Substitutions in a Designed Minibinder against the PqqD Protein

The target was PqqD, a pyrroloquinoline quinone biosynthesis protein from Gammaproteobacteria; the chain modelled may be one domain of it. PqqD is a small protein that takes part in making the redox cofactor PQQ.

Target sequence: MNYIDSVYEKYSDLTALPCYRKARKDGNFLIVMNDSLEIFYLTGVAKDIVEFIASGLKVGNLYKKLQEEYEVDPTTLKSDLLSFIKEMQWKSILSLKV

The site combined two kinds of surface. One was a strand region, from D26 to F29 and from E38 to L42, with the aromatic residues F29, F40 and Y41 exposed. The other was helical, with a greasy patch around V45, I49, L81 and F84 bordered by acidic residues such as D48, E69, D80 and E87. The loop Y70-E71-V72 lay at one edge.

The starting binder was a helical minibinder of 82 residues.

Starting binder: MEVEFDPKVSLKDAMELIEAHKNGDDEKAIKLFREYVKKYGKNAEAFYNIFKQIYKYAKNKEERKRAKKILKEFKKLLEEYQ

This is the structural model for those sequences.
């Protein structure tokens, strides 16, 4: 088991939930306002992830859904997903819960 | 994975570029990107980065091939500006 896989497994049972104040679709973009009134513009896979977790979704199930939607290397997807989750937490767009 | 779009360029311009590619009109996408390099200079890299993600997260081999071709053209245009 490589380093990325072992770090990812610590996250797989956590539930990702939105914590932004509001979001609006505008064509190919999701426009998100966090609780600090900062505005973020998400498109592509980033937009899809935030939409997929709208009602809460385990990170492990999010990973599986992304594998089905996209043709991407498993280790690459895990690494990218971990980085994305960290950034979205930092930006107060999503949170993780047990 | 790119988590935000660069606010130094117009959202409308990004949408028009993405829509041209989605409609299969990559000639228009390349023409638009050429105009955006002139309009935004180095900041046009924001549009290139969107297409890097389209390539990385292509849904199938055909979409990946199209995205790769358009990325090559966008890279040439950015290099010509430099």
């Amino acid at each position: 088991m490589n380093y990325i896989d072992s770090v990812y497994e610590k996250y797989s049972d956590l539930t990702a939930l939105p914590c932004y104040r509001k979001a609006r679709k505008d064509g190919n973009f999701l426009i998100v306002m966090n609780d600090s009134l900062e505005i973020f513009y998400l498109t592509g896979v980033a937009k899809d992830i935030v939409e997929f977790i709208a009602s809460g979704l385990k990170v492990g199930n999010l990973y599986k859904k992304l594998q089905e939607e996209y043709e991407v290397d498993p280790t690459t997807l895990k690494s990218d997903l971990l980085s994305f989750i960290k950034e979205m937490q930092w930006k107060s767009i999503l949170s993780l819960k047990v | 994975m790119e988590v935000e779009f660069d606010p130094k360029v117009s959202l409308k311009d990004a949408m028009e570029l993405i829509e041209a590619h989605k409609n299969g009109d990559d000639e228009k996408a390349i023409k638009l990107f050429r105009e955006y390099v002139k309009k935004y200079g180095k900041n046009a890299e924001a549009f290139y980065n969107i297409f890097k993600q389209i390539y990385k997260y292509a849904k199938n081999k055909e979409e990946r091939k199209r995205a790769k071709k358009i990325l090559k053209e966008f890279k040439k245009l950015l290099e010509e500006y430099q």

Its N-terminal loop (M1 to F5) ran along the target's strand and helices, its first helix faced F29 and N28, and a second loop (Y57 to N60) met the target's Y70 and E71. All structures and affinities described here were computed; no assay was performed. Each mutant was compared with the parent, meaning the most favorable design up to that point.

1. The first mutant combined F5Y, K56A and R64M in the binder. It was predicted to be a far weaker binder, and the parent was kept. In the parent, F5 lay against the target's F29 and Y41, K56 formed a salt bridge with D80, and R64 formed another with E71. The mutant gave no reliable placement on the target. Two of the three substitutions removed a positive charge facing an acidic residue, which may have contributed, but the effects cannot be separated.

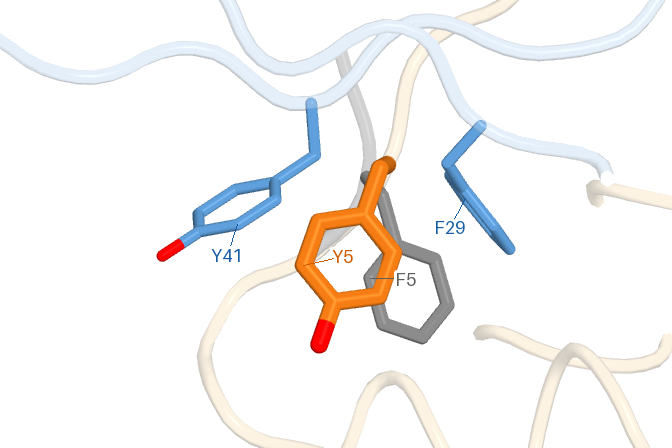
Close-up of F5Y, with the old side chain in gray, the new one in orange and the target's F29 and Y41 in blue; the variant is laid onto the earlier design's pose. Each close-up shows one of several predicted models, with close polar atoms joined by dashes; the text goes by what most predictions agree on, which may be fewer bonds.

2. The next mutant carried M1N, E4A and K61Q. Predicted affinity fell by a large margin, so none of the three was carried forward. M1 had been buried against the target's V45, I49, D80 and F84, E4 had paired with K91, and K61 had made only slight contact with E71. No dependable pose was recovered. Replacing a greasy side chain with a polar one in a hydrophobic patch is a plausible cost, though the loss of either charge could also have mattered.

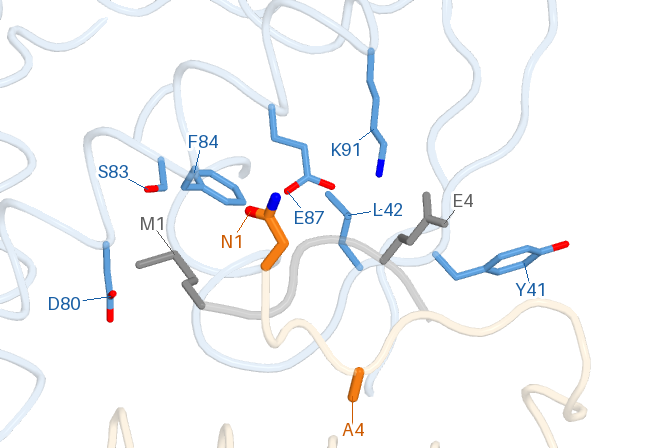
Close-up of M1N and E4A, with the target's Y41, L42, D80, S83, F84, E87 and K91; the variant is laid onto the earlier design's pose.

3. K56R was then tested alone. Computed binding was essentially unchanged, and the parent stayed in place. Arginine at position 56, in the binder's third helix, kept the salt bridge that lysine had made with the target's D80. The likely reason for the neutral result is that both side chains are long and positively charged.

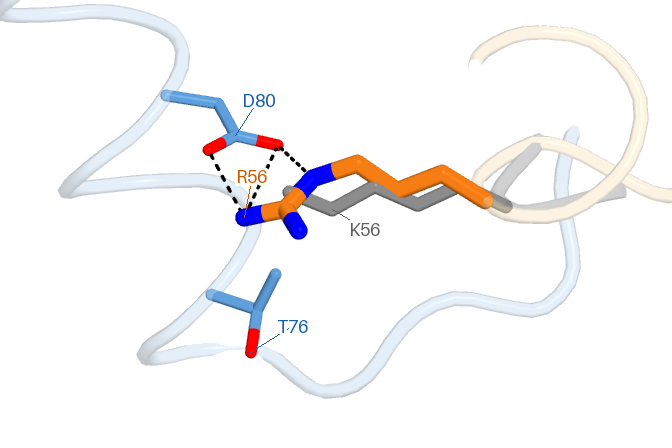
Close-up of K56R, with the target's T76 and D80.

4. In the following mutant, K61W was the only substitution. It was expected to reduce affinity severely, and the lysine was retained. K61 sat at the start of the binder's fourth helix, where it only grazed the target's E71. With tryptophan, the model no longer placed the binder with any confidence. A bulky, uncharged aromatic probably suited this spot beside an acidic residue poorly, although so light a contact does not by itself account for so large a fall.

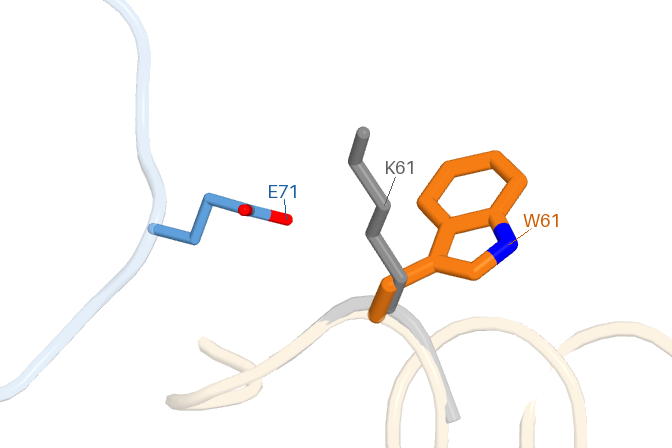
Close-up of K61W, with the target's E71; the variant is laid onto the earlier design's pose.

5. V3N, again a single substitution, affected the N-terminal loop. The mutant was predicted to bind far more weakly, and V3 remained. The valine had touched the target's Y41, L42 and A46 only lightly, yet with asparagine the predicted complex could not be trusted. The change from a greasy to a polar side chain in largely nonpolar surroundings offers a partial explanation.

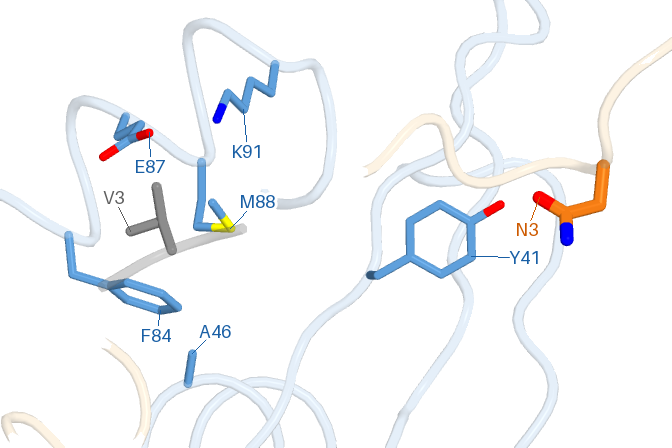
Close-up of V3N, with the target's Y41, A46, F84, E87, M88 and K91; the variant is laid onto the earlier design's pose.

6. A14E, I18Y and A58V were introduced together. Computed binding went down sharply, and the parent was unchanged. A14 and I18, both on the binder's first helix, had rested on the target's F29, with I18 also reaching N28; A58 had joined E71 through a backbone-backbone hydrogen bond. None of these contacts could be read reliably in the mutant. A charged glutamate against the aromatic F29 is one possible fault, but the combination hides which substitution did the harm.

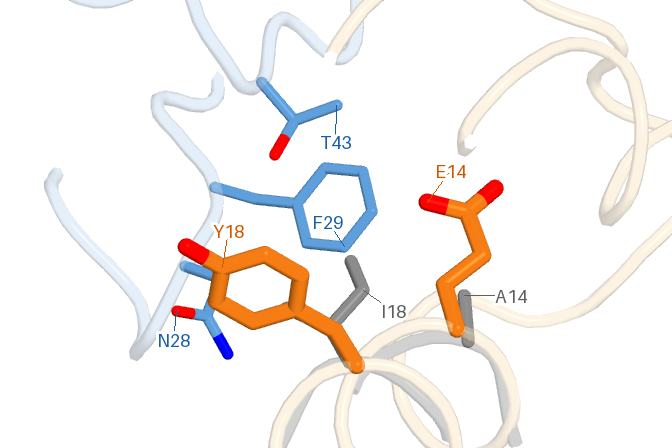
Close-up of I18Y and A14E, with the target's N28, F29 and T43; the variant is laid onto the earlier design's pose.

7. The next combination was M1L, E4M and A58M. Affinity was again predicted to drop steeply, and all three substitutions were set aside. M1L exchanged one greasy side chain for another over V45, I49, D80 and F84 of the target, whereas E4M removed the negative charge that had paired with K91, and A58M placed a larger side chain beside E71. The binding mode became uncertain. The lost charge pair may have played a part, but the contacts do not identify a single cause.

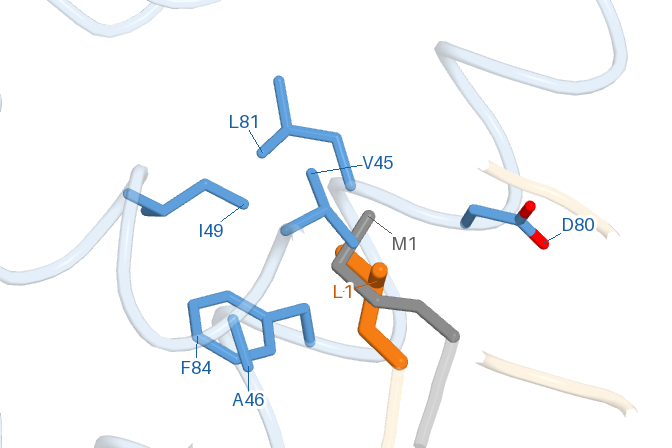
Close-up of M1L, with the target's V45, A46, I49, D80, L81 and F84.

8. V3L, F5Y and I18P were tried as a set. This mutant was expected to be a much weaker binder, and the parent was retained. V3 had made light contact with the strand, F5 had covered F29 and Y41, and I18 had lain against N28 and F29. The model gave no convincing arrangement of the mutant. Proline is generally disruptive within a helix, which makes I18P a reasonable suspect, but nothing here isolates it.

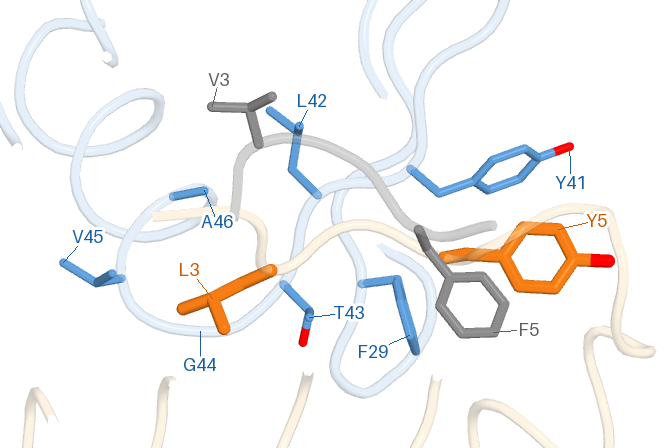
Close-up of V3L and F5Y, with the target's F29, Y41, L42, T43, G44, V45 and A46; the variant is laid onto the earlier design's pose.

9. F5Q was made alone. Predicted affinity rose clearly, and the mutant became the new parent. F5 had rested on the target's F29 and Y41 and shared a backbone-backbone hydrogen bond with Y41; Q5 instead lay against F40. Nearby, the binder's E2 gained a backbone-backbone hydrogen bond with T43, and V3 now met F40 and L42, while the salt bridge from E4 to K91 disappeared. The gain may reflect this rearranged loop more than the glutamine's own contact.

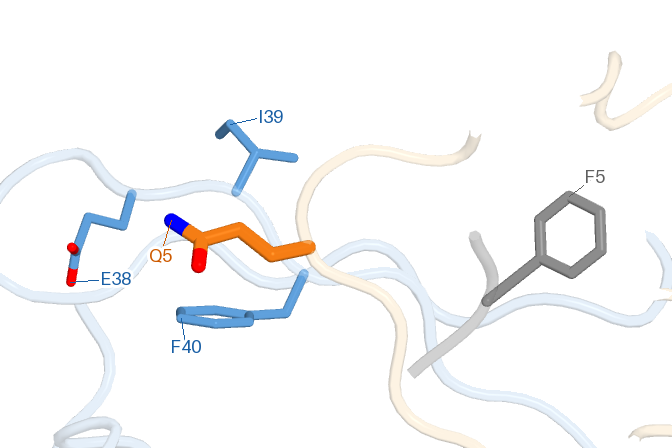
Close-up of F5Q, with the target's E38, I39 and F40; the old binder is laid onto the new pose.

10. On this parent, V3Y was tested. Computed affinity stayed about level, and the valine was kept. V3 had lain among the target's F40, L42, F84 and M88. Tyrosine held F40, L42 and M88, reached E87 and K91, and added a hydrogen bond to E87, but gave up F84. The new polar contact was probably offset by the lost greasy one.

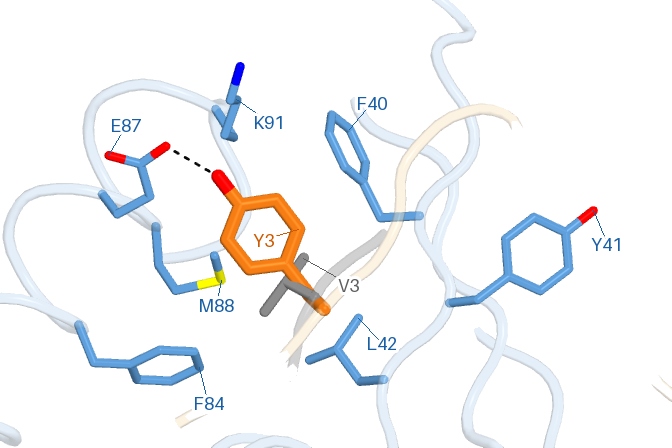
Close-up of V3Y, with the target's F40, Y41, L42, F84, E87, M88 and K91.

11. K61Y returned to the start of the fourth helix. The substitution was predicted to weaken binding greatly, and K61 was left in place. As before, the lysine had made only marginal contact with the target's E71, and the tyrosine mutant yielded no pose worth interpreting. An aromatic without a positive charge again seemed unsuited to this acidic edge, though the size of the effect remains largely unexplained.

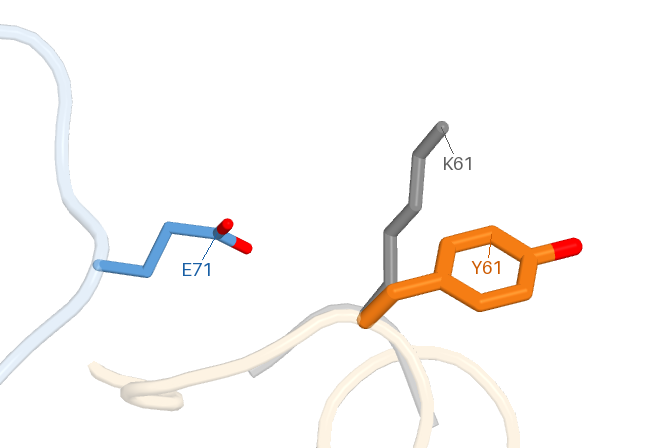
Close-up of K61Y, with the target's E71; the variant is laid onto the earlier design's pose.

12. A58P changed the loop before that helix. The mutant was expected to bind more strongly, by a plain margin, and it replaced the parent. P58 preserved the backbone-backbone hydrogen bond with the target's E71 and added side-chain contact with the same residue. Elsewhere, the E2 bond to T43 and the salt bridge from R64 to E71 were lost. Proline's rigidity may have helped to hold the loop in its bound shape.

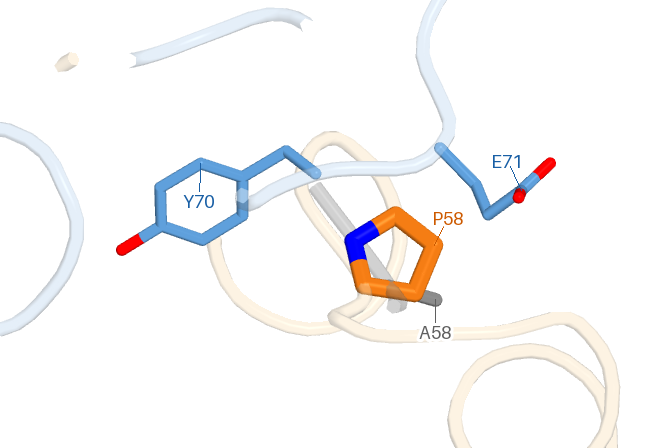
Close-up of A58P, with the target's Y70 and E71.

13. M15Y, P58H and K59A were then combined. Predicted affinity collapsed, and the parent was preserved with P58. M15 had covered the target's D26 and F29, P58 had contacted E71, and K59 had formed salt bridges with D48 and E69 while lying against Y70. The mutant could not be positioned with confidence. K59A removed a positive charge from between two acidic residues, a likely but unproven contributor.

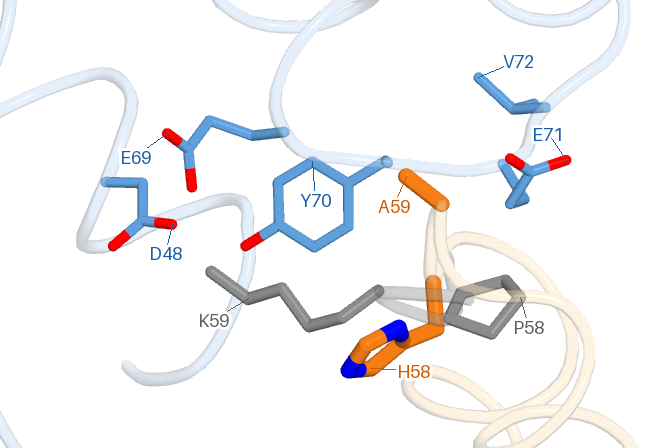
Close-up of K59A and P58H, with the target's D48, E69, Y70, E71 and V72; the variant is laid onto the earlier design's pose.

14. L11A, M15N and E19D were introduced together on the first helix. Computed binding went up clearly, and all three passed into the new parent. A11 kept only faint contact where L11 had rested on the target's F29 and Y41. N15, by contrast, hydrogen-bonded to D26 and N28, through both their side chains and their backbones, and still touched G27 and F29. D19 kept the bond to N28 that E19 had made, and the binder's K22 gained one. The polar asparagine probably suited this polar turn, but the three effects were not separated.

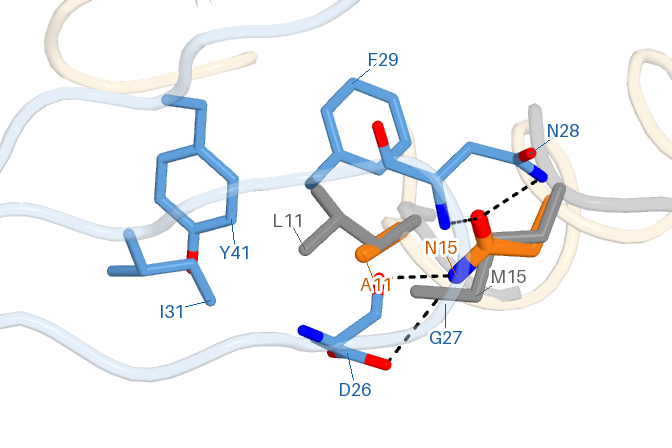
Close-up of M15N and L11A, with the target's D26, G27, N28, F29, I31 and Y41.

15. A14T followed as a single substitution. No real difference in affinity was predicted, and A14 was kept. Threonine, like alanine, lay against the target's F29. A11 gained contact with F29 while I18 lost it, so the helix appeared to exchange one small contact for another.

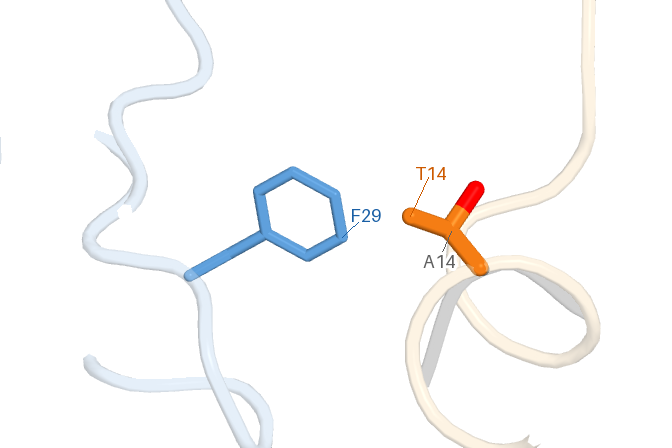
Close-up of A14T, with the target's F29.

16. N60L was also made alone. The mutant was predicted to be a weaker binder, and the asparagine stayed. Residue 60 only skimmed the target's E71 before and after the substitution. The binder's I50 gained contact with F29, while P58 lost its side-chain contact with E71. A greasy leucine beside an acidic residue brought no evident benefit, but the contacts explain the decline only in part.

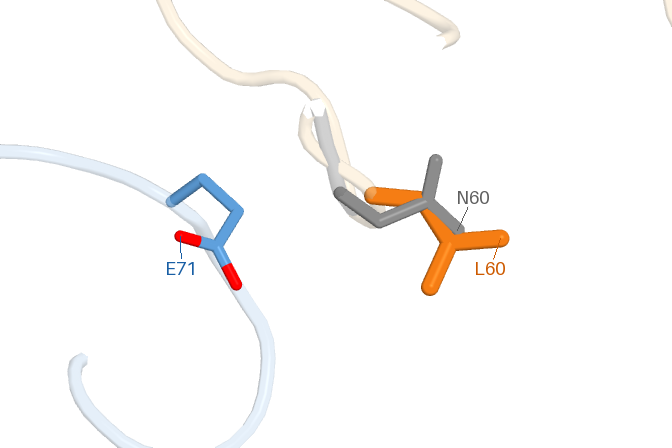
Close-up of N60L, with the target's E71.

17. E4S, I18F and K59P were combined. Affinity was expected to fall heavily, and the parent stood. S4 kept the backbone-backbone hydrogen bond that E4 had made with the target's Y41. F18, however, only brushed N28 and F29, and P59 lost the salt bridges to D48 and E69. M1 also lost L81, V3 lost F84, and N15 lost its bond to the D26 side chain. The missing charge at position 59 is a plausible factor, with the other substitutions still confounded.

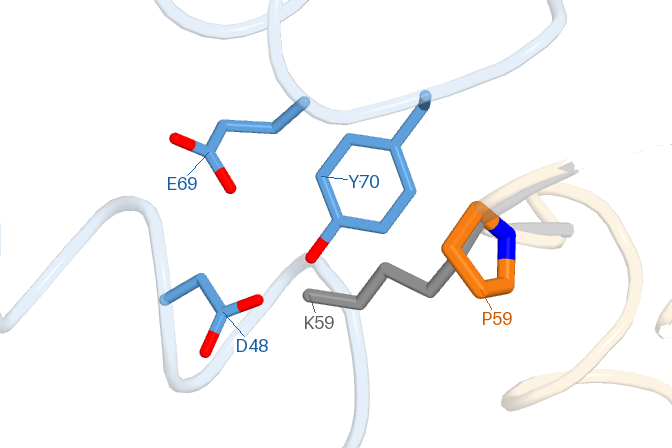
Close-up of K59P, with the target's D48, E69 and Y70.

The most favorable design overall was therefore the mutant from paragraph 14, which carried F5Q, L11A, M15N, E19D and A58P relative to the start. It was predicted to bind far more strongly than the starting binder, with a confidently modelled interface.

Final binder: MEVEQDPKVSAKDANELIDAHKNGDDEKAIKLFREYVKKYGKNAEAFYNIFKQIYKYPKNKEERKRAKKILKEFKKLLEEYQ

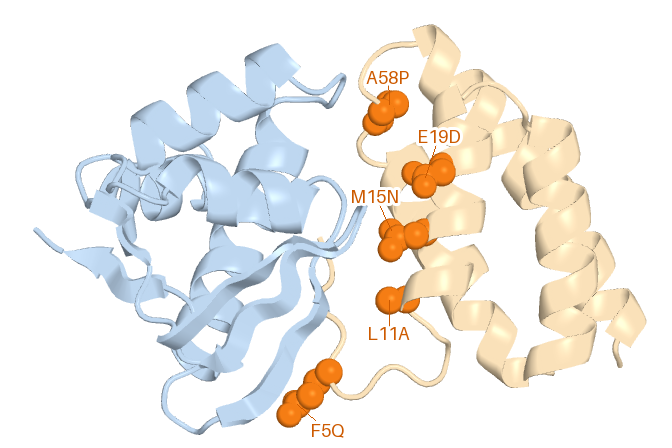
The whole final complex, with the target in pale blue, the binder in pale orange, and the side chains that differ from the start shown as orange spheres.

Taken together, the predictions favored a binder that matched each part of this target with a different chemistry. Over the helical patch of V45, I49, L81 and F84, the binder's M1 supplied a greasy side chain; both mutants altered there scored poorly, but each carried other substitutions. V3 served the neighboring surface of F40, L42, F84 and M88. Tyrosine was tolerated there, whereas asparagine alone was strongly disfavored. At position 5, glutamine was preferred to phenylalanine, and tyrosine appeared only in unsuccessful combinations.

Along the first helix, the predictions favored small side chains at position 14, where alanine and threonine were equivalent, and hydrogen-bonding ones near D26 and N28, as with N15, D19 and K22. The support for N15 and D19 comes from one combined mutant. I18 was best left alone on present evidence, since tyrosine, proline and phenylalanine all occurred in weaker combinations.

The acidic rim called for positive charge. Lysine or arginine served equally at position 56 opposite D80, and K59 answered D48 and E69, although its replacements were never tested singly. K61 should not become tryptophan or tyrosine, each of which was predicted to be severely harmful alone. Proline was favored at position 58 beside E71, and leucine was disfavored at position 60. The main things to avoid were therefore bulky aromatics at position 61, a polar asparagine at position 3 and, more tentatively, the loss of positive charge facing the acidic residues.